Fitting a helical minibinder to FlgN

A protein surface that mixes leucines and isoleucines with glutamines, asparagines and charged residues poses a chemical problem. A binder gains by covering the greasy side chains, but any polar group it buries loses its water and needs a new hydrogen-bond partner. Our target, the FlgN protein from Salsuginibacillus, presents such a surface, mostly on helices. Every structure and outcome here is a computational prediction, and none is a laboratory measurement.

The target sequence: MAVKALFETLAELTRQHQTLASLAKEKTETIKQNDVEGLRLITKQENEALKTIRRLEGSRLQAVADIIQAEESDLVPAETSISDLKPLLPEAYHEPLERLQVKLGDELRTLQRQNELNQRLIRDSLQFVHMSLDLIQPEPEEVNYSRPDDKTKPDGEGYSMFDSRA

The starting binder, 73 residues long: SIRALLHFFRMIYNLLYMIKAVYGPKAAKPSLEDLYDLIQEFIDELEDEDPSDEIDELIEEAKELRKEVKDQI

The predicted pose of the binder on its target:
Amino acid sequence: MAVKALFETLAELTRQHQTLASLAKEKTETIKQNDVEGLRLITKQENEALKTIRRLEGSRLQAVADIIQAEESDLVPAETSISDLKPLLPEAYHEPLERLQVKLGDELRTLQRQNELNQRLIRDSLQFVHMSLDLIQPEPEEVNYSRPDDKTKPDGEGYSMFDSRA
Amino acid sequence: SIRALLHFFRMIYNLLYMIKAVYGPKAAKPSLEDLYDLIQEFIDELEDEDPSDEIDELIEEAKELRKEVKDQI
Repeated sequence: MAVKALFETLAELTRQHQTLASLAKEKTETIKQNDVEGLRLITKQENEALKTIRRLEGSRLQAVADIIQAEESDLVPAETSISDLKPLLPEAYHEPLERLQVKLGDELRTLQRQNELNQRLIRDSLQFVHMSLDLIQPEPEEVNYSRPDDKTKPDGEGYSMFDSRA
Repeated sequence: SIRALLHFFRMIYNLLYMIKAVYGPKAAKPSLEDLYDLIQEFIDELEDEDPSDEIDELIEEAKELRKEVKDQI
């Protein structure tokens, strides 16, 4: 049913992000070797994974919508996080869902760290993007953040959950 | 290449979208707003280029991504 579909989709999303993280790691070595053809191949594989992820996200949103409707909740599916959805599920699903949330989050953090490294390695060839990205991911060598109320950053904000930086 | 930059924006969008889906909107909103602005700057740069079928296609793809980003803010 919808809960089973949600779990299967989250597991598949996690595997696809593991693939992206592995590709990002391979990209690091390819950049260091100035292997233009290798970069092109990796980019193609990244695009294939992104296409699969978009399909899986459609499935995830459908499962979320089905659960919201079945529970007669006021939640809006497109704005519903895993944390928002958990209270609508029987308690037996809470720990498994939380484990999937942690697993996927860890993969996202790994991917973000690797992408930041790759960005720095090819900064000159992406100079237009590098200039604007400092506004999005301003991670000079500075102590950082995680959750709000954490000690790593003054009352700053933001994106601190992915502290690799951080 | 210009298409490589658009691909990079899609990778960032995927990350931010999934961060929002996993942790909620506050975790991603400032970065999604920054990405929106970055894509807008990219579109503005492309619109200053001499027209071509490729440039027009890239503009349309970037505008579509900008809309997706906006919808997630």

The binder's first helix makes most of the starting contacts, with some help from its second. Each round mutates the best design so far and is judged against it.

Round 1 tries M11F+L15F in the first helix. Binder M11 rests against target E46 and L50, and binder L15 against target L108 and Q112. The M11F+L15F variant's affinity probably sinks below that of the starting design. No reliable bound arrangement emerges. Rigid rings may fit poorly where flexible chains sat, but neither mutation can be blamed individually.

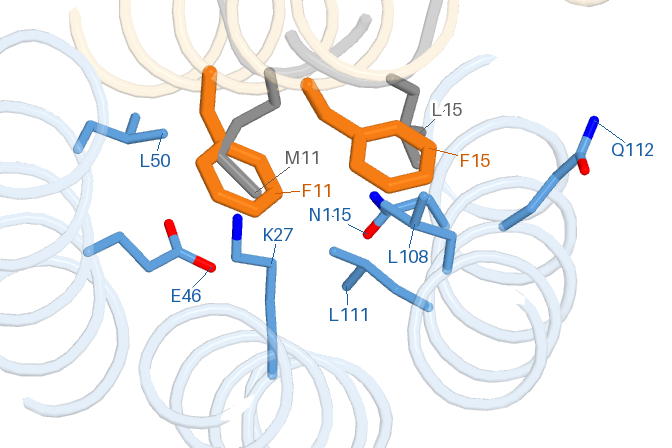
M11F+L15F near target E46, L50, L108 and Q112, with old side chains gray, new ones orange and target residues blue. Each close-up shows one of several predicted models, with close polar atoms joined by dashes; the text counts only contacts that most of the models share.

Round 2 makes K20Y, replacing a first-helix lysine that only grazes target A78 and S81. There is reason to expect that K20Y makes binding weaker. The tyrosine variant cannot be placed with confidence, and the lysine's faint contacts do not explain why.

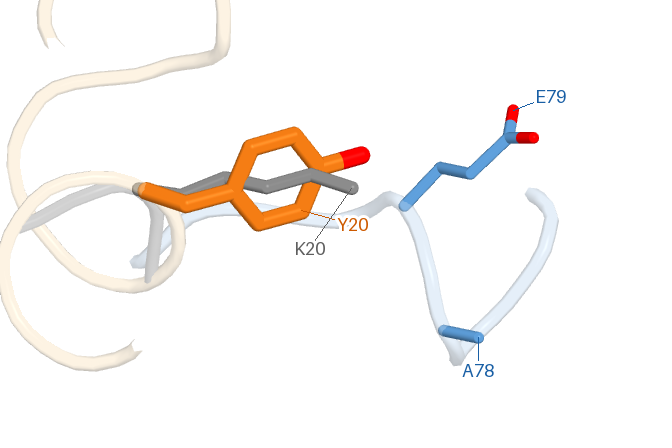
K20Y, overlaid on the earlier pose, beside target A78 and E79.

Round 3 tests A27V in the second helix, where the alanine has no lasting contact with the target. A27V appears to impair predicted binding, and the docking becomes uncertain. Valine's branched side chain suits helices less well than alanine's methyl, so the cost may lie within the binder.

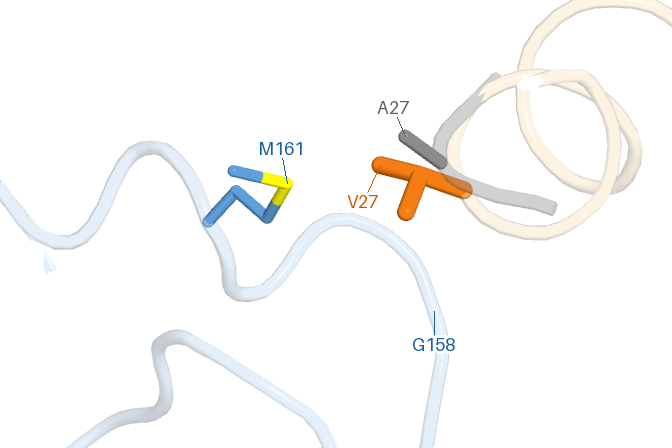
A27V, overlaid on the earlier pose, with target G158 and M161.

Round 4 stays on that helix with E41Q+F42I. Binder E41 makes no consistent contact, while binder F42 leans on target F128. For this pair, predicted binding goes down, with no dependable pose to inspect. Losing the contact between aromatic rings could matter, as could losing the charge.

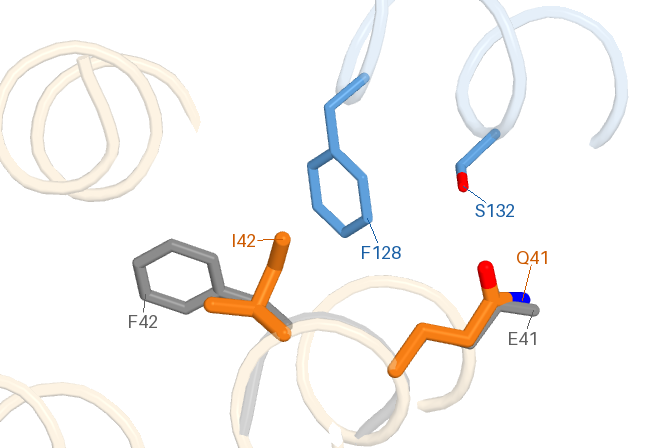
E41Q+F42I, overlaid on the earlier pose, near target F128 and S132.

Round 5 introduces V22I near the end of the first helix. The valine sits against target Q101 and L104, and its backbone hydrogen-bonds to Q101. The V22I substitution greatly enhances predicted affinity. Isoleucine keeps those contacts and adds a backbone-to-backbone hydrogen bond with target I82. The binder shifts, bringing its M11 onto target L20 while its Y17 loses a hydrogen bond to target E57. One extra carbon probably fills this partly greasy spot better and reseats the helix. V22I is carried forward.

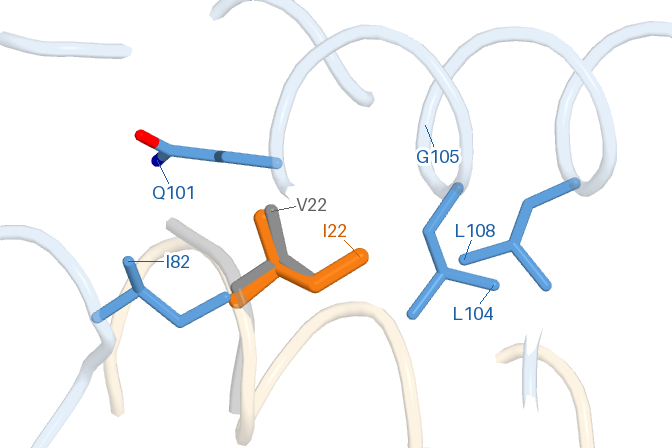
V22I among target I82, Q101, L104, G105 and L108.

Round 6 combines L15T+L38A. Binder L15 now touches target L108, L111 and Q112, and binder L38, in the second helix, touches target M131. Here the pair raises predicted binding. Threonine retains L108 and Q112, while the alanine makes no regular contact. As the pose moves, binder Y17 regains its bond to target E57 and binder Y23 meets target G105. Smaller side chains may let the binder settle more comfortably, though the credit cannot be divided. Both mutations join V22I in the best design so far.

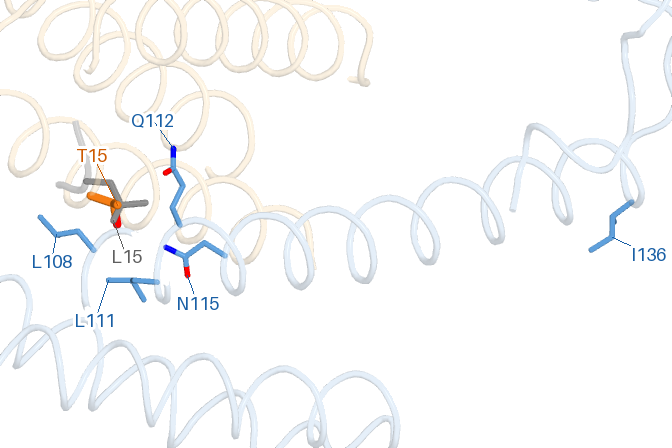
L15T with target L108, L111, Q112 and N115.

Round 7 tries F8W+I22W. Binder F8 lies against target K27, N118 and I122. Binder I22 contacts target I82, Q101 and L104 and shares a backbone hydrogen bond with I82. The F8W+I22W variant's affinity probably falls far below that of the best design so far. W8 keeps the same neighbours, while W22 reaches target L10 and L100 and trades the I82 bond for one to target S83. The binder shifts, perhaps to accommodate the bulky rings. Touching more of the target need not mean fitting it better.

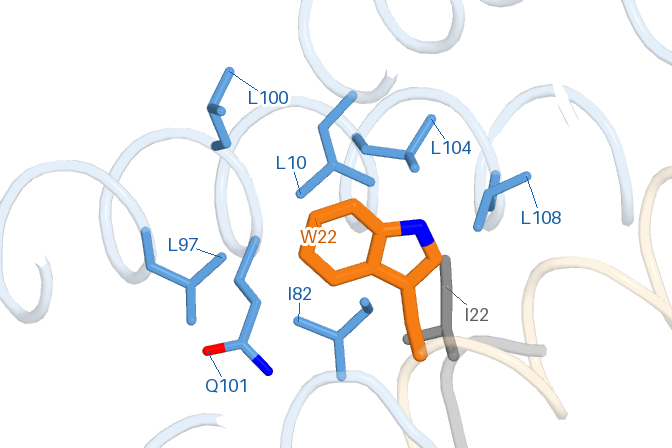
I22W among target L10, I82, L100, Q101 and L104.

Round 8 tests F8L+M18K. Binder F8 again starts against target K27, N118 and I122, and binder M18 against target H17 and L108. We can expect this pair to make binding much weaker. L8 exchanges K27 for target Q119, and K18 exchanges H17 for target E57. The pose changes, and binder H7, N14 and Y17 lose hydrogen bonds to target N47, H17 and E57, respectively. Placing a charge beside target L108 is plausibly costly, although the leucine mutation may contribute too.

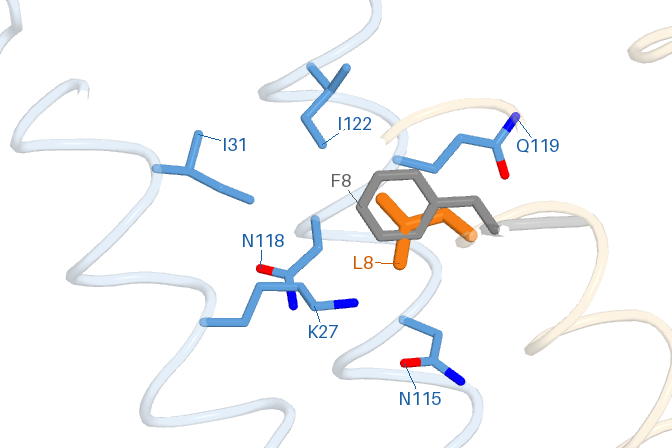
F8L near target K27, N118, Q119 and I122.

Round 9 makes N14K. The binder's asparagine hydrogen-bonds to target H17 and rests on target L50. N14K appears to impair binding in the prediction. Lysine still reaches L50, but it loses the H17 bond and brings positive charge close to target R54. Binder H7 also loses its bond to target N47. Exchanging a hydrogen bond for charge repulsion is the likely cost.

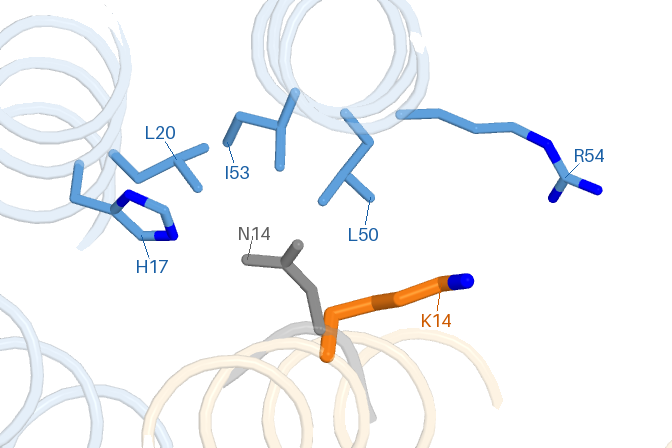
N14K near target H17, L50 and R54.

Round 10 introduces L16M, at a first-helix leucine that just brushes target Q112. With L16M, predicted binding stays about where it was. Methionine makes fuller contact with Q112, but a greasy chain on a polar neighbour probably earns little. The leucine stays.

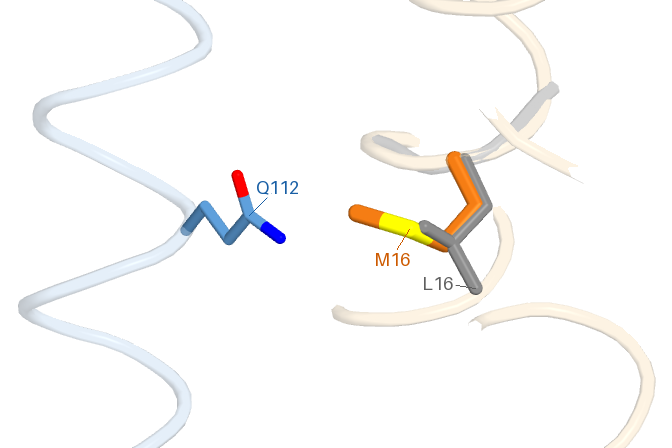
L16M beside target Q112.

Round 11 tries E68M in the third helix, where the glutamate makes only glancing contact with target R54. The E68M substitution is roughly neutral for predicted affinity. Methionine finds no lasting partner, although the pose shifts and binder M18 reaches target L13. This position seems peripheral, and the mutation is not kept.

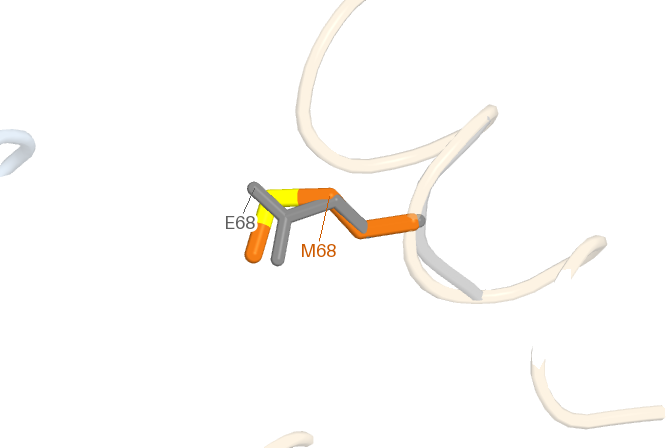
E68M, with the old binder overlaid on the new pose and no target residue near enough to draw.

Round 12 tests T15W, where the binder's threonine lies against target L108 and Q112. Here T15W sharply lowers predicted binding. Tryptophan keeps both neighbours and even hydrogen-bonds to the L108 backbone. However, the binder moves, and its F8, I19 and Y23 lose contact with target K27, L108 and G105, respectively. The ring probably props the helix out of position, consistent with the earlier pairs that put phenylalanine or threonine here.

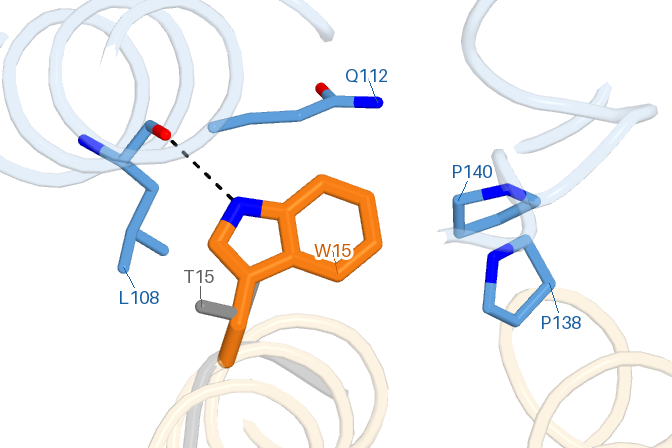
T15W near target L108 and Q112, with the old binder overlaid on the new pose.

Round 13 combines M11F+A21G. Binder M11 nestles against target L20, E46 and L50, while binder A21 skims target R60, T80, S81 and I82. This variant's affinity probably drops far below that of the best design so far. No trustworthy pose is found, as in the earlier round containing M11F. That casts suspicion on the ring, but glycine may also loosen the helix.

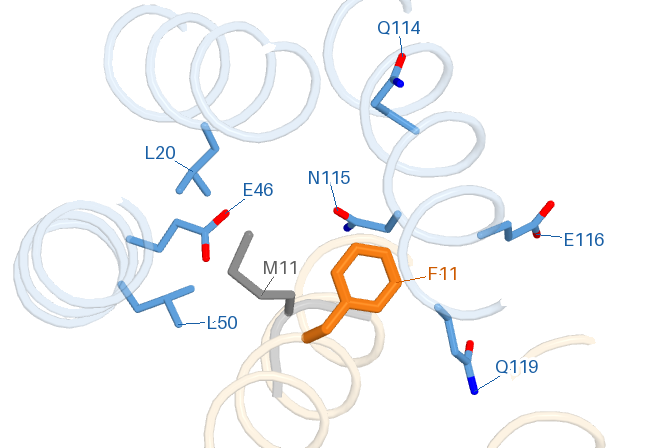
M11F, overlaid on the earlier pose, near target L20, E46 and L50.

Round 14 pairs A21G+E68R. Binder A21 lightly touches target R60 and the stretch from T80 to I82, and binder E68 grazes target R54. There is reason to expect much weaker binding from this pair. The pose shifts and G21 forms a backbone hydrogen bond with target I82, while R68 has no consistent contact. The contacts do not explain the loss. Glycine's flexibility is a candidate, but the charge reversal cannot be excluded.

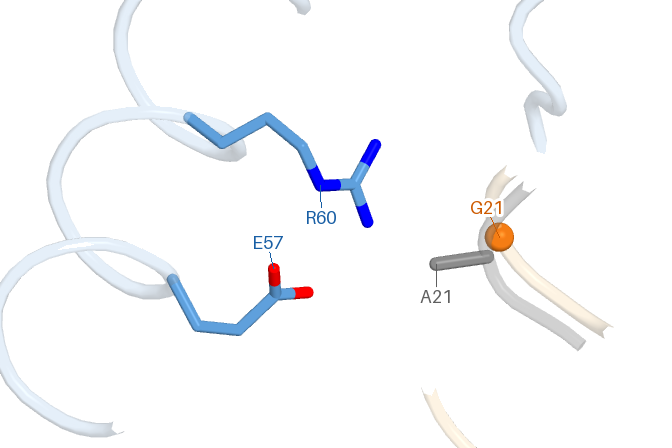
A21G with target E57 and R60.

Round 15 tries N14D+A21T. Binder N14 bonds to target H17 and touches target L50, and A21 has the same light contacts as before. N14D+A21T appears to weaken modelled binding. Aspartate preserves the asparagine's contacts. Threonine presses on target R60 and forms a backbone bond with target I82, while binder I22 loses its own bond to that residue. Either a partly buried charge or a disturbed helix end could be responsible.

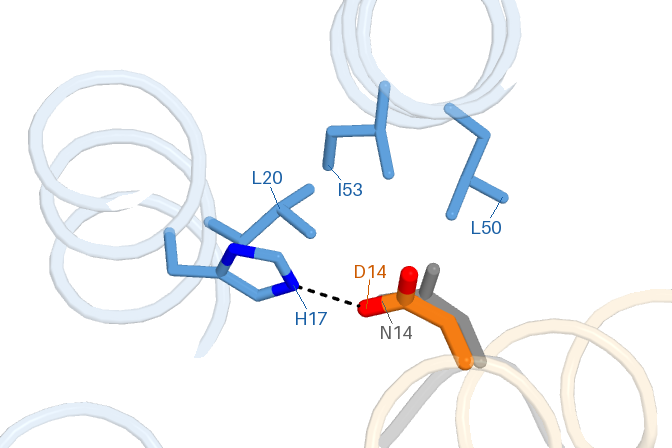
N14D among target H17, L20, L50 and I53.

Round 16 makes F8N, replacing the ring that lies against target K27, N118 and I122. With F8N, predicted binding goes up by a large margin. Asparagine still touches I122 and hydrogen-bonds to target K27, Q119 and the backbone of N115. Binder L5 and F9 gain contacts with target I122 and Q119, respectively, and the backbone of binder M11 bonds to target N115, although binder H7 loses its bond to target N47. The small amide probably satisfies polar groups that phenylalanine, tryptophan and leucine can only cover. F8N is kept.

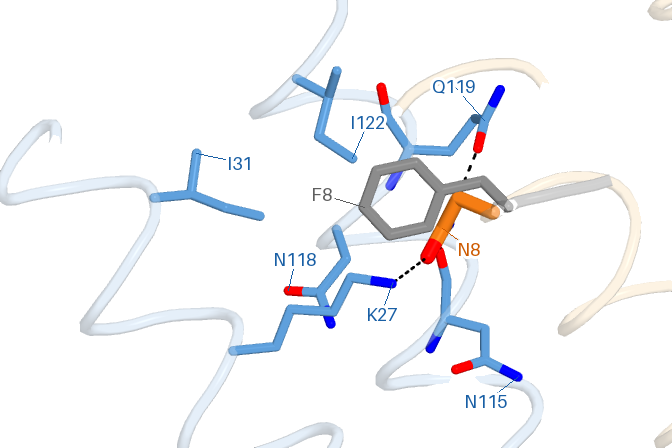
F8N among target K27, N115, Q119 and I122.

The best design overall carries F8N+L15T+V22I+L38A. It has a confidently modelled interface and is predicted to bind far better than the starting design.

Its sequence: SIRALLHNFRMIYNTLYMIKAIYGPKAAKPSLEDLYDAIQEFIDELEDEDPSDEIDELIEEAKELRKEVKDQI

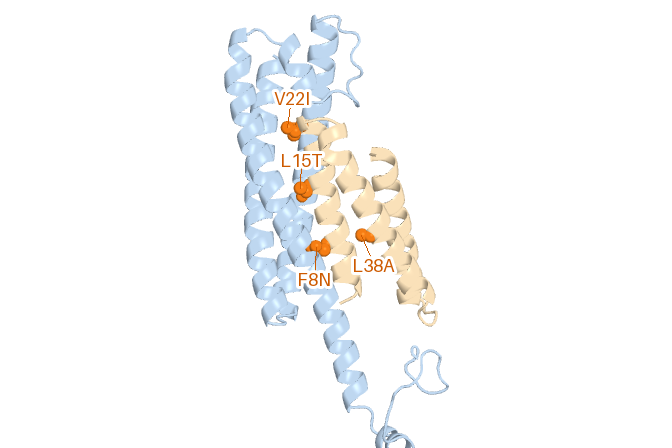
The final complex, with the target pale blue, the binder pale orange and side chains that differ from the start as orange spheres.

The predictions favor a binder whose first helix carries the interface with closely sized side chains. Binder position 8 wants a small hydrogen-bonding group facing target K27, N115 and Q119, and position 22 suits isoleucine against target Q101 and L104. Threonine fits at position 15, where it finally also bonds to target N115, though it was introduced only alongside L38A. Between these anchors, the predictions favor keeping binder M11 and M18 on the target's leucines, N14 paired with target H17, Y17 paired with target E57, and alanine at 21 beside target I82.

They argue against tryptophan at binder position 15, lysine at 14, tyrosine at 20 and valine at 27. On the weaker evidence of paired mutations, they also discourage large rings at 11 and 22, charge at 18 and glycine at 21. This target appears to reward modest greasy side chains on its greasy patches and hydrogen-bond partners for its polar ones, with little return on added bulk.